Q: What is the target, and where does the binder sit?

A: It is L-2-amino-thiazoline-4-carboxylic acid hydrolase from Chloroflexota, or possibly one domain of it. The site is mostly helical, mixing hydrophobic side chains with several arginines. All structures and binding effects here are computed, not measured.

Q: The target sequence is: MPDRDDRTIEQLYRSAVSGLYARLKSNYDYLYRKFGDEGLKLIADMSREYGLSIAERASKRLKNNNIDSVAGYLLRIFSTVSRGEQDFTELVKINDSRVVIKAKECPLHFTDSQMCLAHTTMEKTVVEELNPDLTYGIGKSIPAGDSYCEHIIEIRSSGG

The starting design, an 89-residue minibinder, is: DFEAYEDFIKFFKAMLKIVKKAKNNSKYPKDLKDDVKDVLELAKKVAKKAKKGDKSFDDETVDEQEELLFFAKPTFIMDLFILMLMEKE

In silico complex, binder last:
């Protein structure tokens, strides 16, 4: 019998994103519950490997690696993990040296700032591998009690 | 890129075979199996439409789906590690 899955590509995409979200969070919770701080280190190490892989793919797709292109690619990653809802993220260019991606929701629903920091090693790795002159950091964050998250991309200190 | 989709399909089929042999009857391997089936079916449908030259299915849509599938591969590798840990318990 031929394939009987009648779901549209859009339905399959949403289901796949939902499953990936839920499973990734569940895996992080398991590692932290089982290993404590060593679990956080494992999450960070695995997230770095994800970031290296993503950066390699991005380097083949981007025409240049200036701050605007790198920030735009990071926003594309967020769209992939946002379960297809793009309204909760906003890219704000502060100036030529600083871009902020504001996220109104945490798609992985982090309640622990340490876990959020461990996971965002992925984004840090992507940004800094694509352009060593850039840094990535977290400003405000929902798991720290703020109303939104700030993903900050900026040019390393000009005094350096 | 249609060649990338063939590689995804091969990978997800191998994943599904591994997960189906899991001896753990908890919710985790059942959920993982369903998630792998979803991405496998997605990859198959995108590849099929791209092969037919469906004009309603543009290159940006293909690239968006490809990005998700690319992200799914390392996530599923982590899932296999977790499954291995659970089976040692």

Taking it as the baseline, what does the binder edit Phe70His do? The phenylalanine, in helix 3, rests against target Ser53 and Arg57.

A: Computed binding goes up, and this variant becomes the baseline. Histidine keeps the Arg57 contact, and binder Glu67 and Phe71 gain contacts nearby. A smaller, polar ring may better suit this charged surface.

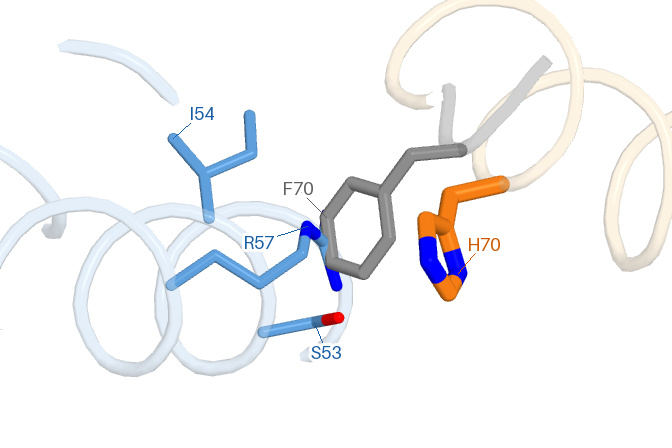
Phe70His beside target Ser53, Ile54 and Arg57, with the old side chain gray, the new one orange and target residues blue. In every panel, a dashed line is a polar contact in that particular model; the text goes by what most predictions agree on, which may be fewer bonds.

Q: What about Asp38Ser, Leu42Val, Asp63Phe and Leu68Val? On the target, Asp38 bonds to Arg7 and Ser15, Leu42 touches Leu12 and Tyr13, Asp63 pairs with Arg61 and Arg76, and Leu68 meets Tyr13, Val17 and Leu20.

A: Computed binding holds level, so the baseline stays. The shorter side chains lose contacts, while Phe63 trades salt bridges for packing on target Arg61, Tyr73, Arg76 and Ile77. Gains and losses may cancel.

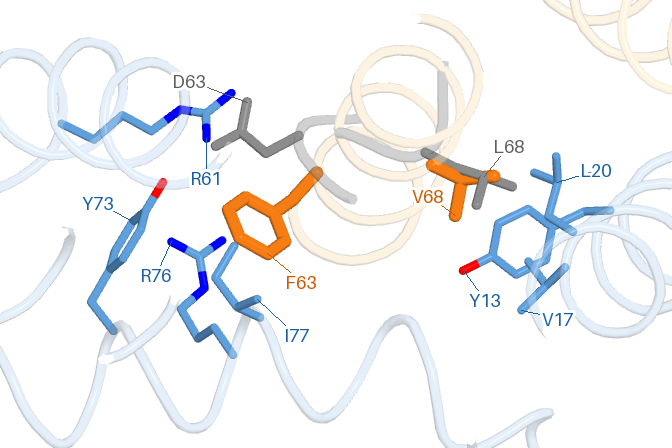
Leu68Val and Asp63Phe with target Tyr13, Val17, Leu20, Arg61, Tyr73, Arg76 and Ile77.

Q: And Asp63Glu alone, lengthening the acid that bridges target Arg61 and Arg76?

A: Computed binding goes down sharply, and the complex cannot be placed reliably. That leaves no contacts to explain so large an effect from a conservative edit.

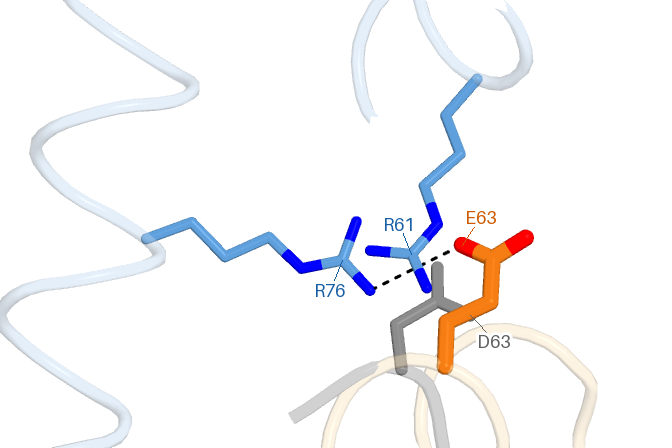
Asp63Glu with target Arg61 and Arg76.

Q: How do Lys49Met, Glu66Trp, His70Gln and Met86Ala fare? The old residues touch target Ile9, Arg61, Arg57 and Tyr30, respectively.

A: They send computed binding far down. Met49 still reaches target Ile9, but the other three have no lasting contact. Those losses, including a salt bridge, could each contribute.

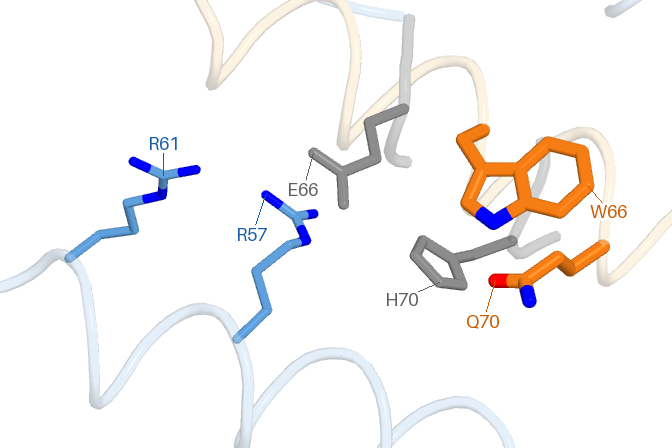
His70Gln and Glu66Trp with target Arg57 and Arg61.

Q: What happens with Pro74Phe? This helix 3 proline only grazes target Met46.

A: Up goes computed binding, and the edit joins the baseline. The ring settles against target Leu24, Met46, Ser47 and Tyr50, probably filling a largely hydrophobic space that proline left open. Removing proline may also steady the helix.

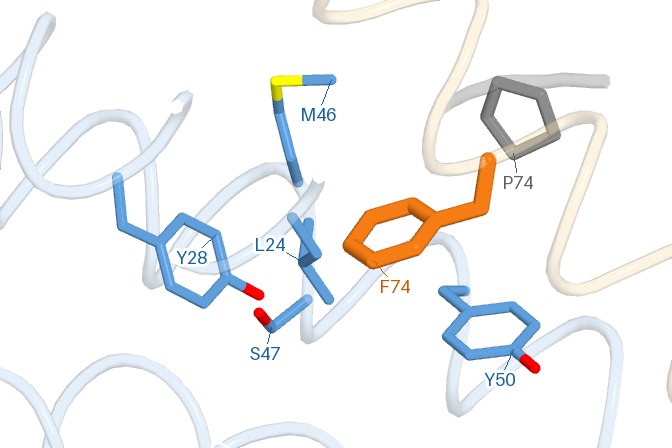
Pro74Phe among target Leu24, Tyr28, Met46, Ser47 and Tyr50.

Q: Binder Glu41, in helix 2, touches target Leu12 and lies near the like-charged Asp5. What does Glu41Ala do?

A: Computed binding is essentially unchanged, and the edit is not kept. Alanine retains the Leu12 contact and removes the repulsion, which apparently costs little.

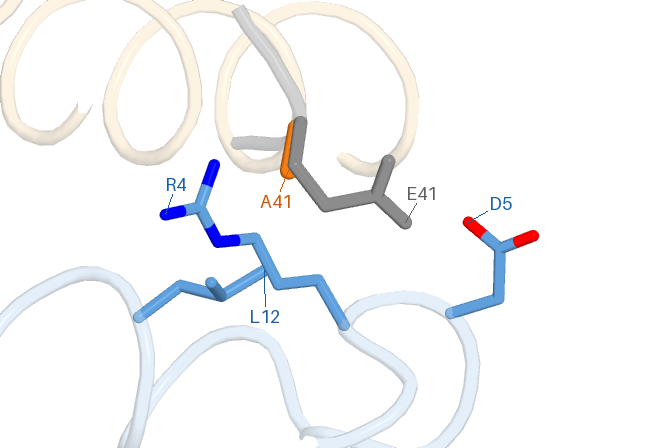
Glu41Ala near target Arg4, Asp5 and Leu12.

Q: Consider Lys45Arg, Phe71Trp, Ala72Val and Phe74Asn. On the target, Lys45 bonds to the Asp5 and Arg7 backbone, Phe71 touches Leu20, Tyr21, Leu24 and Tyr50, Ala72 touches Leu20, and Phe74 lies between Leu24, Met46, Ser47 and Tyr50.

A: Computed binding goes down. Arg45 adds a salt bridge to target Asp5 and Trp71 reaches target Val81 and Met122, but Asn74 keeps only Tyr50. Losing the ring at 74 is a plausible cause, though not isolated.

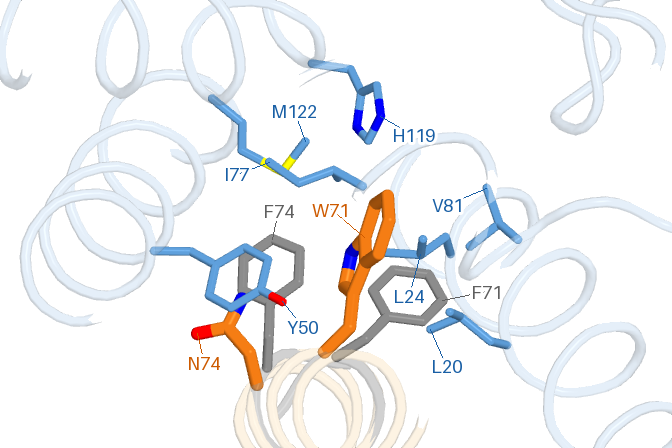
Phe71Trp and Phe74Asn with target Leu20, Leu24, Tyr50, Ile77, Val81, His119 and Met122.

Q: What of Thr75Val, where the threonine lies against target Leu20, Arg23 and Leu24?

A: Computed binding hardly moves, leaving the baseline in place. The similarly shaped valine touches the same residues, suggesting that the hydroxyl matters little.

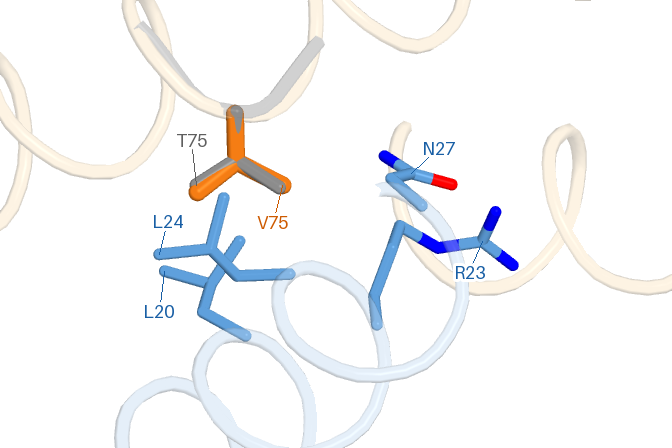
Thr75Val with target Leu20, Arg23, Leu24 and Asn27.

Q: And Met78Gln? The methionine spans target Leu24, Asn27, Tyr28, Leu31 and Met46.

A: Computed binding stays about level, and methionine is retained. Glutamine keeps only Asn27 and Met46, but a new hydrogen bond from binder Thr75's backbone to target Asn27 may compensate.

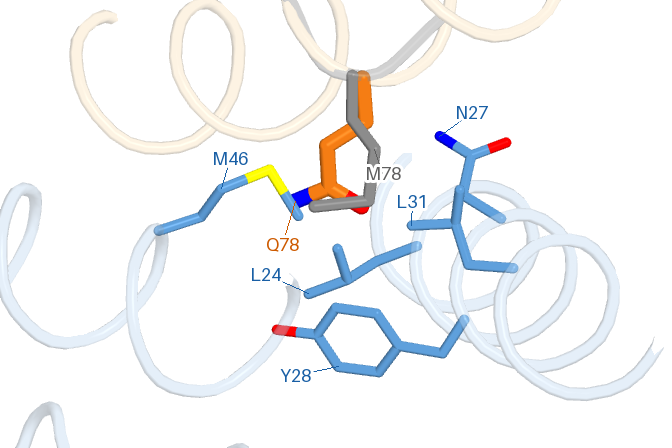
Met78Gln with target Leu24, Asn27, Tyr28, Leu31 and Met46.

Q: Take Phe57Thr, Glu64Asp, Phe81Tyr and Ile82Tyr. On the target, Phe57 touches Ile9, Glu64 skims Arg76 and Thr80, Phe81 meets Leu31 and Leu42, and Ile82 meets Asn27, Tyr30 and Leu31.

A: Together they take computed binding down. Asp64 bonds to target Arg76 and Thr80, but Thr57 loses hold of Ile9 and neither new tyrosine reaches Leu31. Lost hydrophobic packing may outweigh the polar gains.

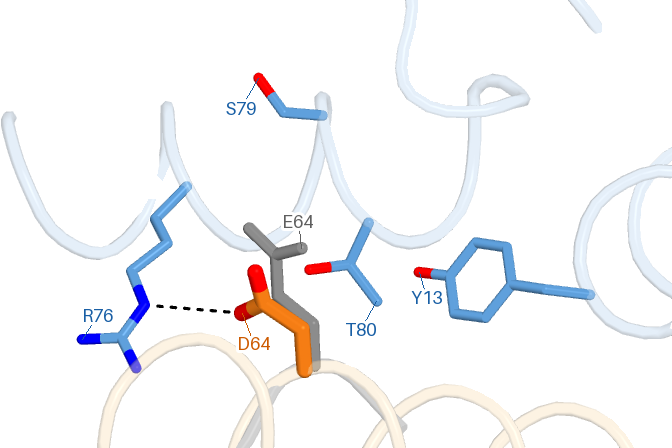
Glu64Asp with target Tyr13, Arg76, Ser79 and Thr80.

Q: What about Glu41Lys, reversing the charge beside target Asp5?

A: There is no real shift in computed binding, so glutamate stays. Lysine pairs with Asp5 but also approaches the positive target Arg7. With alanine equally neutral, charge here seems unimportant.

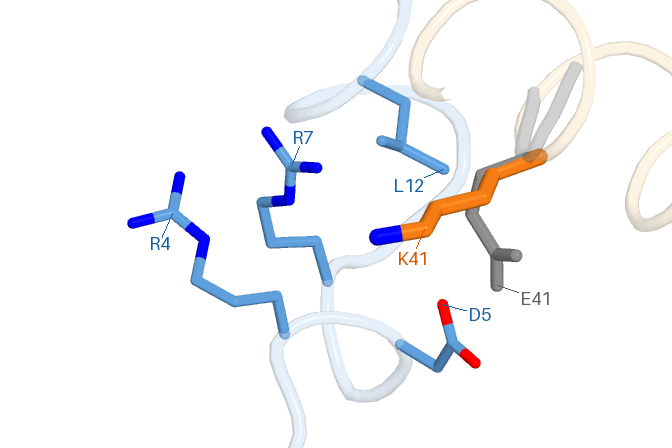
Glu41Lys near target Arg4, Asp5, Arg7 and Leu12.

Q: How about Asp63Glu, Glu66Asp, Phe74Tyr and Ile82Tyr? Both old acids pair with target Arg61, while Phe74 and Ile82 sit by target Leu24 and Leu31, respectively.

A: Computed binding goes down. Glu63 no longer forms the Arg61 salt bridge, though Asp66 does. Tyr74 loses target Leu24 and Ser47, and Tyr82 again touches only Tyr30. The tyrosines may fit poorly, but the effects cannot be separated.

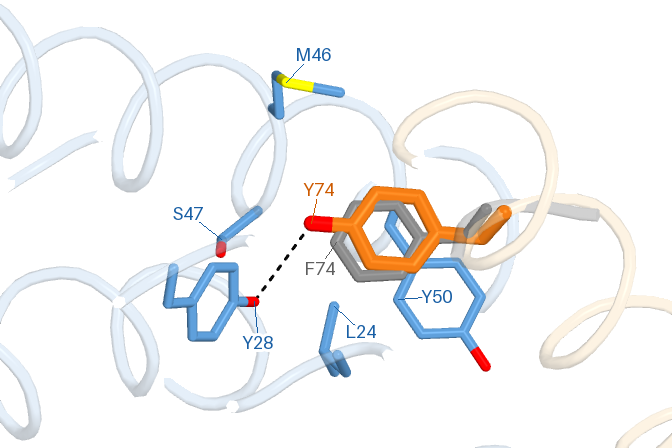
Phe74Tyr with target Leu24, Tyr28, Met46, Ser47 and Tyr50.

Q: Binder Phe76 leans on target Leu20 and Arg23. What follows from Phe76Asn?

A: This edit brings computed binding down. Asparagine makes no consistent contact, and binder Asp79 loses its salt bridge to Arg23. The ring probably covers Leu20 in a way a small polar group cannot.

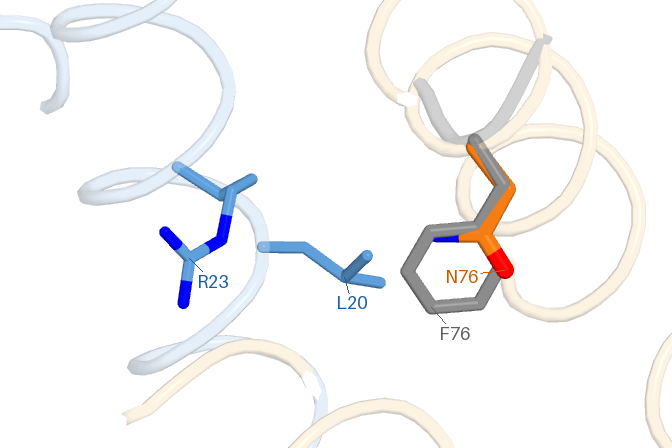
Phe76Asn with target Leu20 and Arg23.

Q: What do Asp35Trp, Met78Trp, Asp79Glu and Leu85Trp do? On the target, both aspartates pair with Arg23, Asp79 also bonds to Asn27, Met78 lies by Leu24 and Leu31, and Leu85 touches Phe35.

A: Down goes computed binding. Trp35 and Trp85 gain packing, but the salt bridge from 35 and hydrogen bond from 79 disappear, and Trp78 shifts toward target Leu42. The added bulk may disturb the fit.

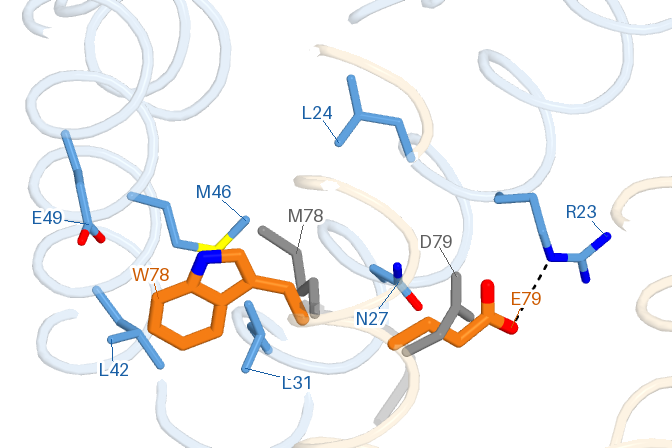
Met78Trp and Asp79Glu with target Arg23, Leu24, Asn27, Leu31, Leu42, Met46 and Glu49.

Q: What does Asp63Glu alone do on the present baseline, where the aspartate still bridges target Arg61 and Arg76?

A: Computed binding is about the same, and the baseline stands. Glutamate keeps both salt bridges. The earlier collapse may reflect a less secure baseline without Phe74, or an unstable prediction.

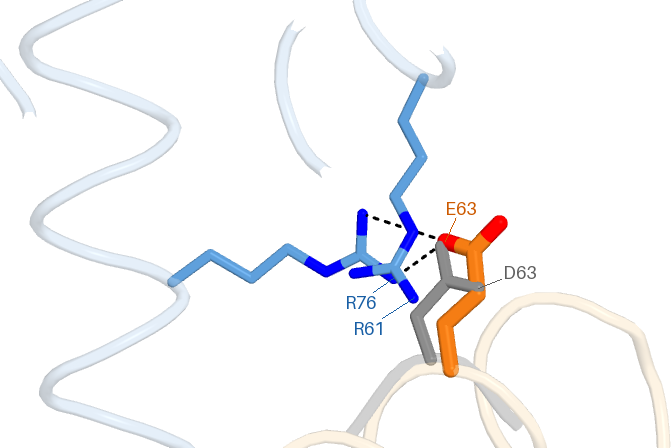
Asp63Glu alongside target Arg61 and Arg76.

Q: And Tyr28Leu, Leu32Gly, Glu64Leu and Phe76Asp? Binder Tyr28 and Glu64 only brush the target, Leu32 touches its Arg23, and Phe76 its Leu20 and Arg23.

A: Computed binding goes down steeply, with no trustworthy placement to give contacts. Losing Phe76 again may contribute, and glycine could loosen helix 2.

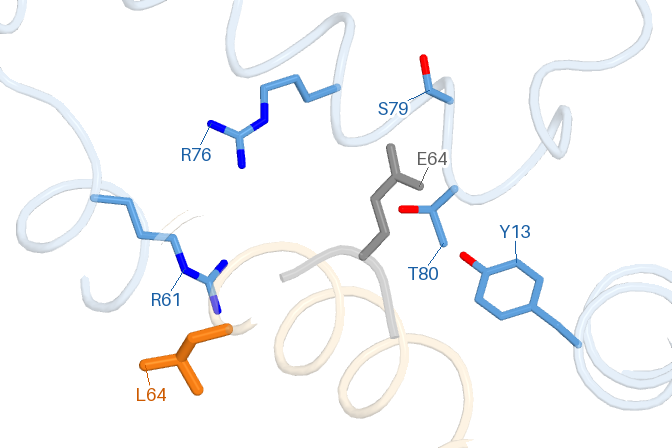
Glu64Leu, overlaid on the baseline's pose, with target Tyr13, Arg61, Arg76, Ser79 and Thr80.

Q: What about Asp31Asn, Leu32Phe, Asp63Glu and Glu66Lys? The first two old residues contact target Arg23, and the other two pair with target Arg61.

A: Computed binding goes down. Phe32 stays on Arg23 and Asn31 scarcely reaches it, while the salt bridges from 63 and 66 vanish. A lysine near target arginines may be repelled, though it is not tested alone.

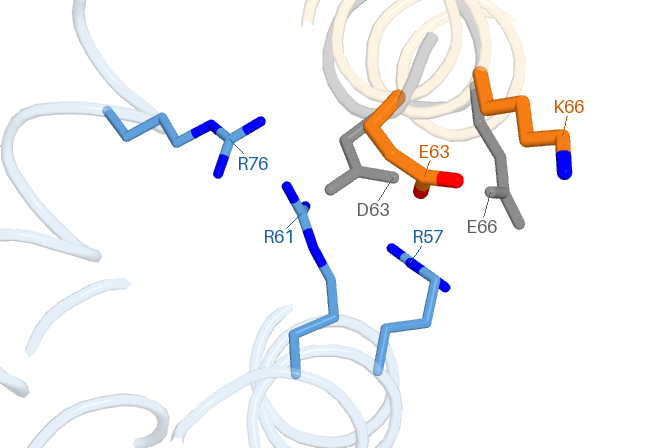
Asp63Glu and Glu66Lys with target Arg57, Arg61 and Arg76.

Q: How do Asp63Glu, Gln65Ile, Asp79Ala and Ile82Val fare? On the target, Asp63 bridges Arg61 and Arg76, Gln65 touches Tyr13, Asp79 bonds to Arg23 and Asn27, and Ile82 meets Asn27, Tyr30 and Leu31.

A: Computed binding goes up, and all four enter the baseline. Glu63, Ile65 and Val82 keep their predecessors' partners. Ala79 gives up its polar bonds, but binder Asp31 now pairs with Arg23 and binder Tyr28 bonds to Asn27. That rearrangement or hydrophobic packing on Tyr13 may help, but no single edit can be credited.

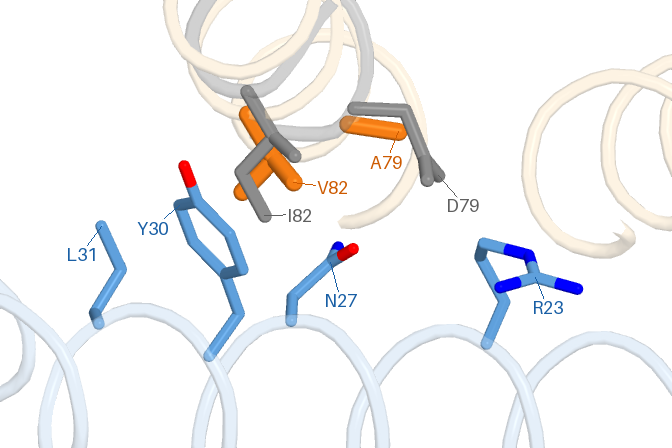
Ile82Val and Asp79Ala with target Arg23, Asn27, Tyr30 and Leu31.

Q: Which design is best overall?

A: That last variant, which also carries Phe70His and Pro74Phe. Its computed binding is far above the start's, with a confidently predicted interface.

Its sequence is: DFEAYEDFIKFFKAMLKIVKKAKNNSKYPKDLKDDVKDVLELAKKVAKKAKKGDKSFDDETVEEIEELLHFAKFTFIMALFVLMLMEKE

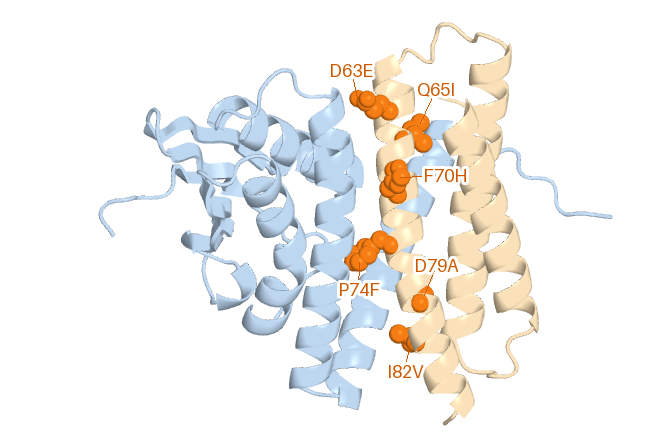
The final complex, with the target pale blue, the binder pale orange and side chains changed from the start as orange spheres.

Q: What does this target want from a binder?

A: The predictions favor a hydrophobic helix face, with binder Phe74 against target Leu24, Met46 and Tyr50, and binder Phe76 on target Leu20. Binder Leu68, Phe71, Phe81 and Val82 extend that face, though their individual worth is untested. Around it, histidine at 70 suits target Arg57, and the best design sets acids at 63, 66 and 67 against target Arg61, and at 31 and 35 against target Arg23. Positions 41, 75 and 78 tolerate the alternatives tried.

The predictions disfavor a small polar residue at 76. Less certainly, since these edits come in groups, they argue against asparagine or tyrosine at 74, tyrosine at 82, losing the acid at 66, and adding several tryptophans at once.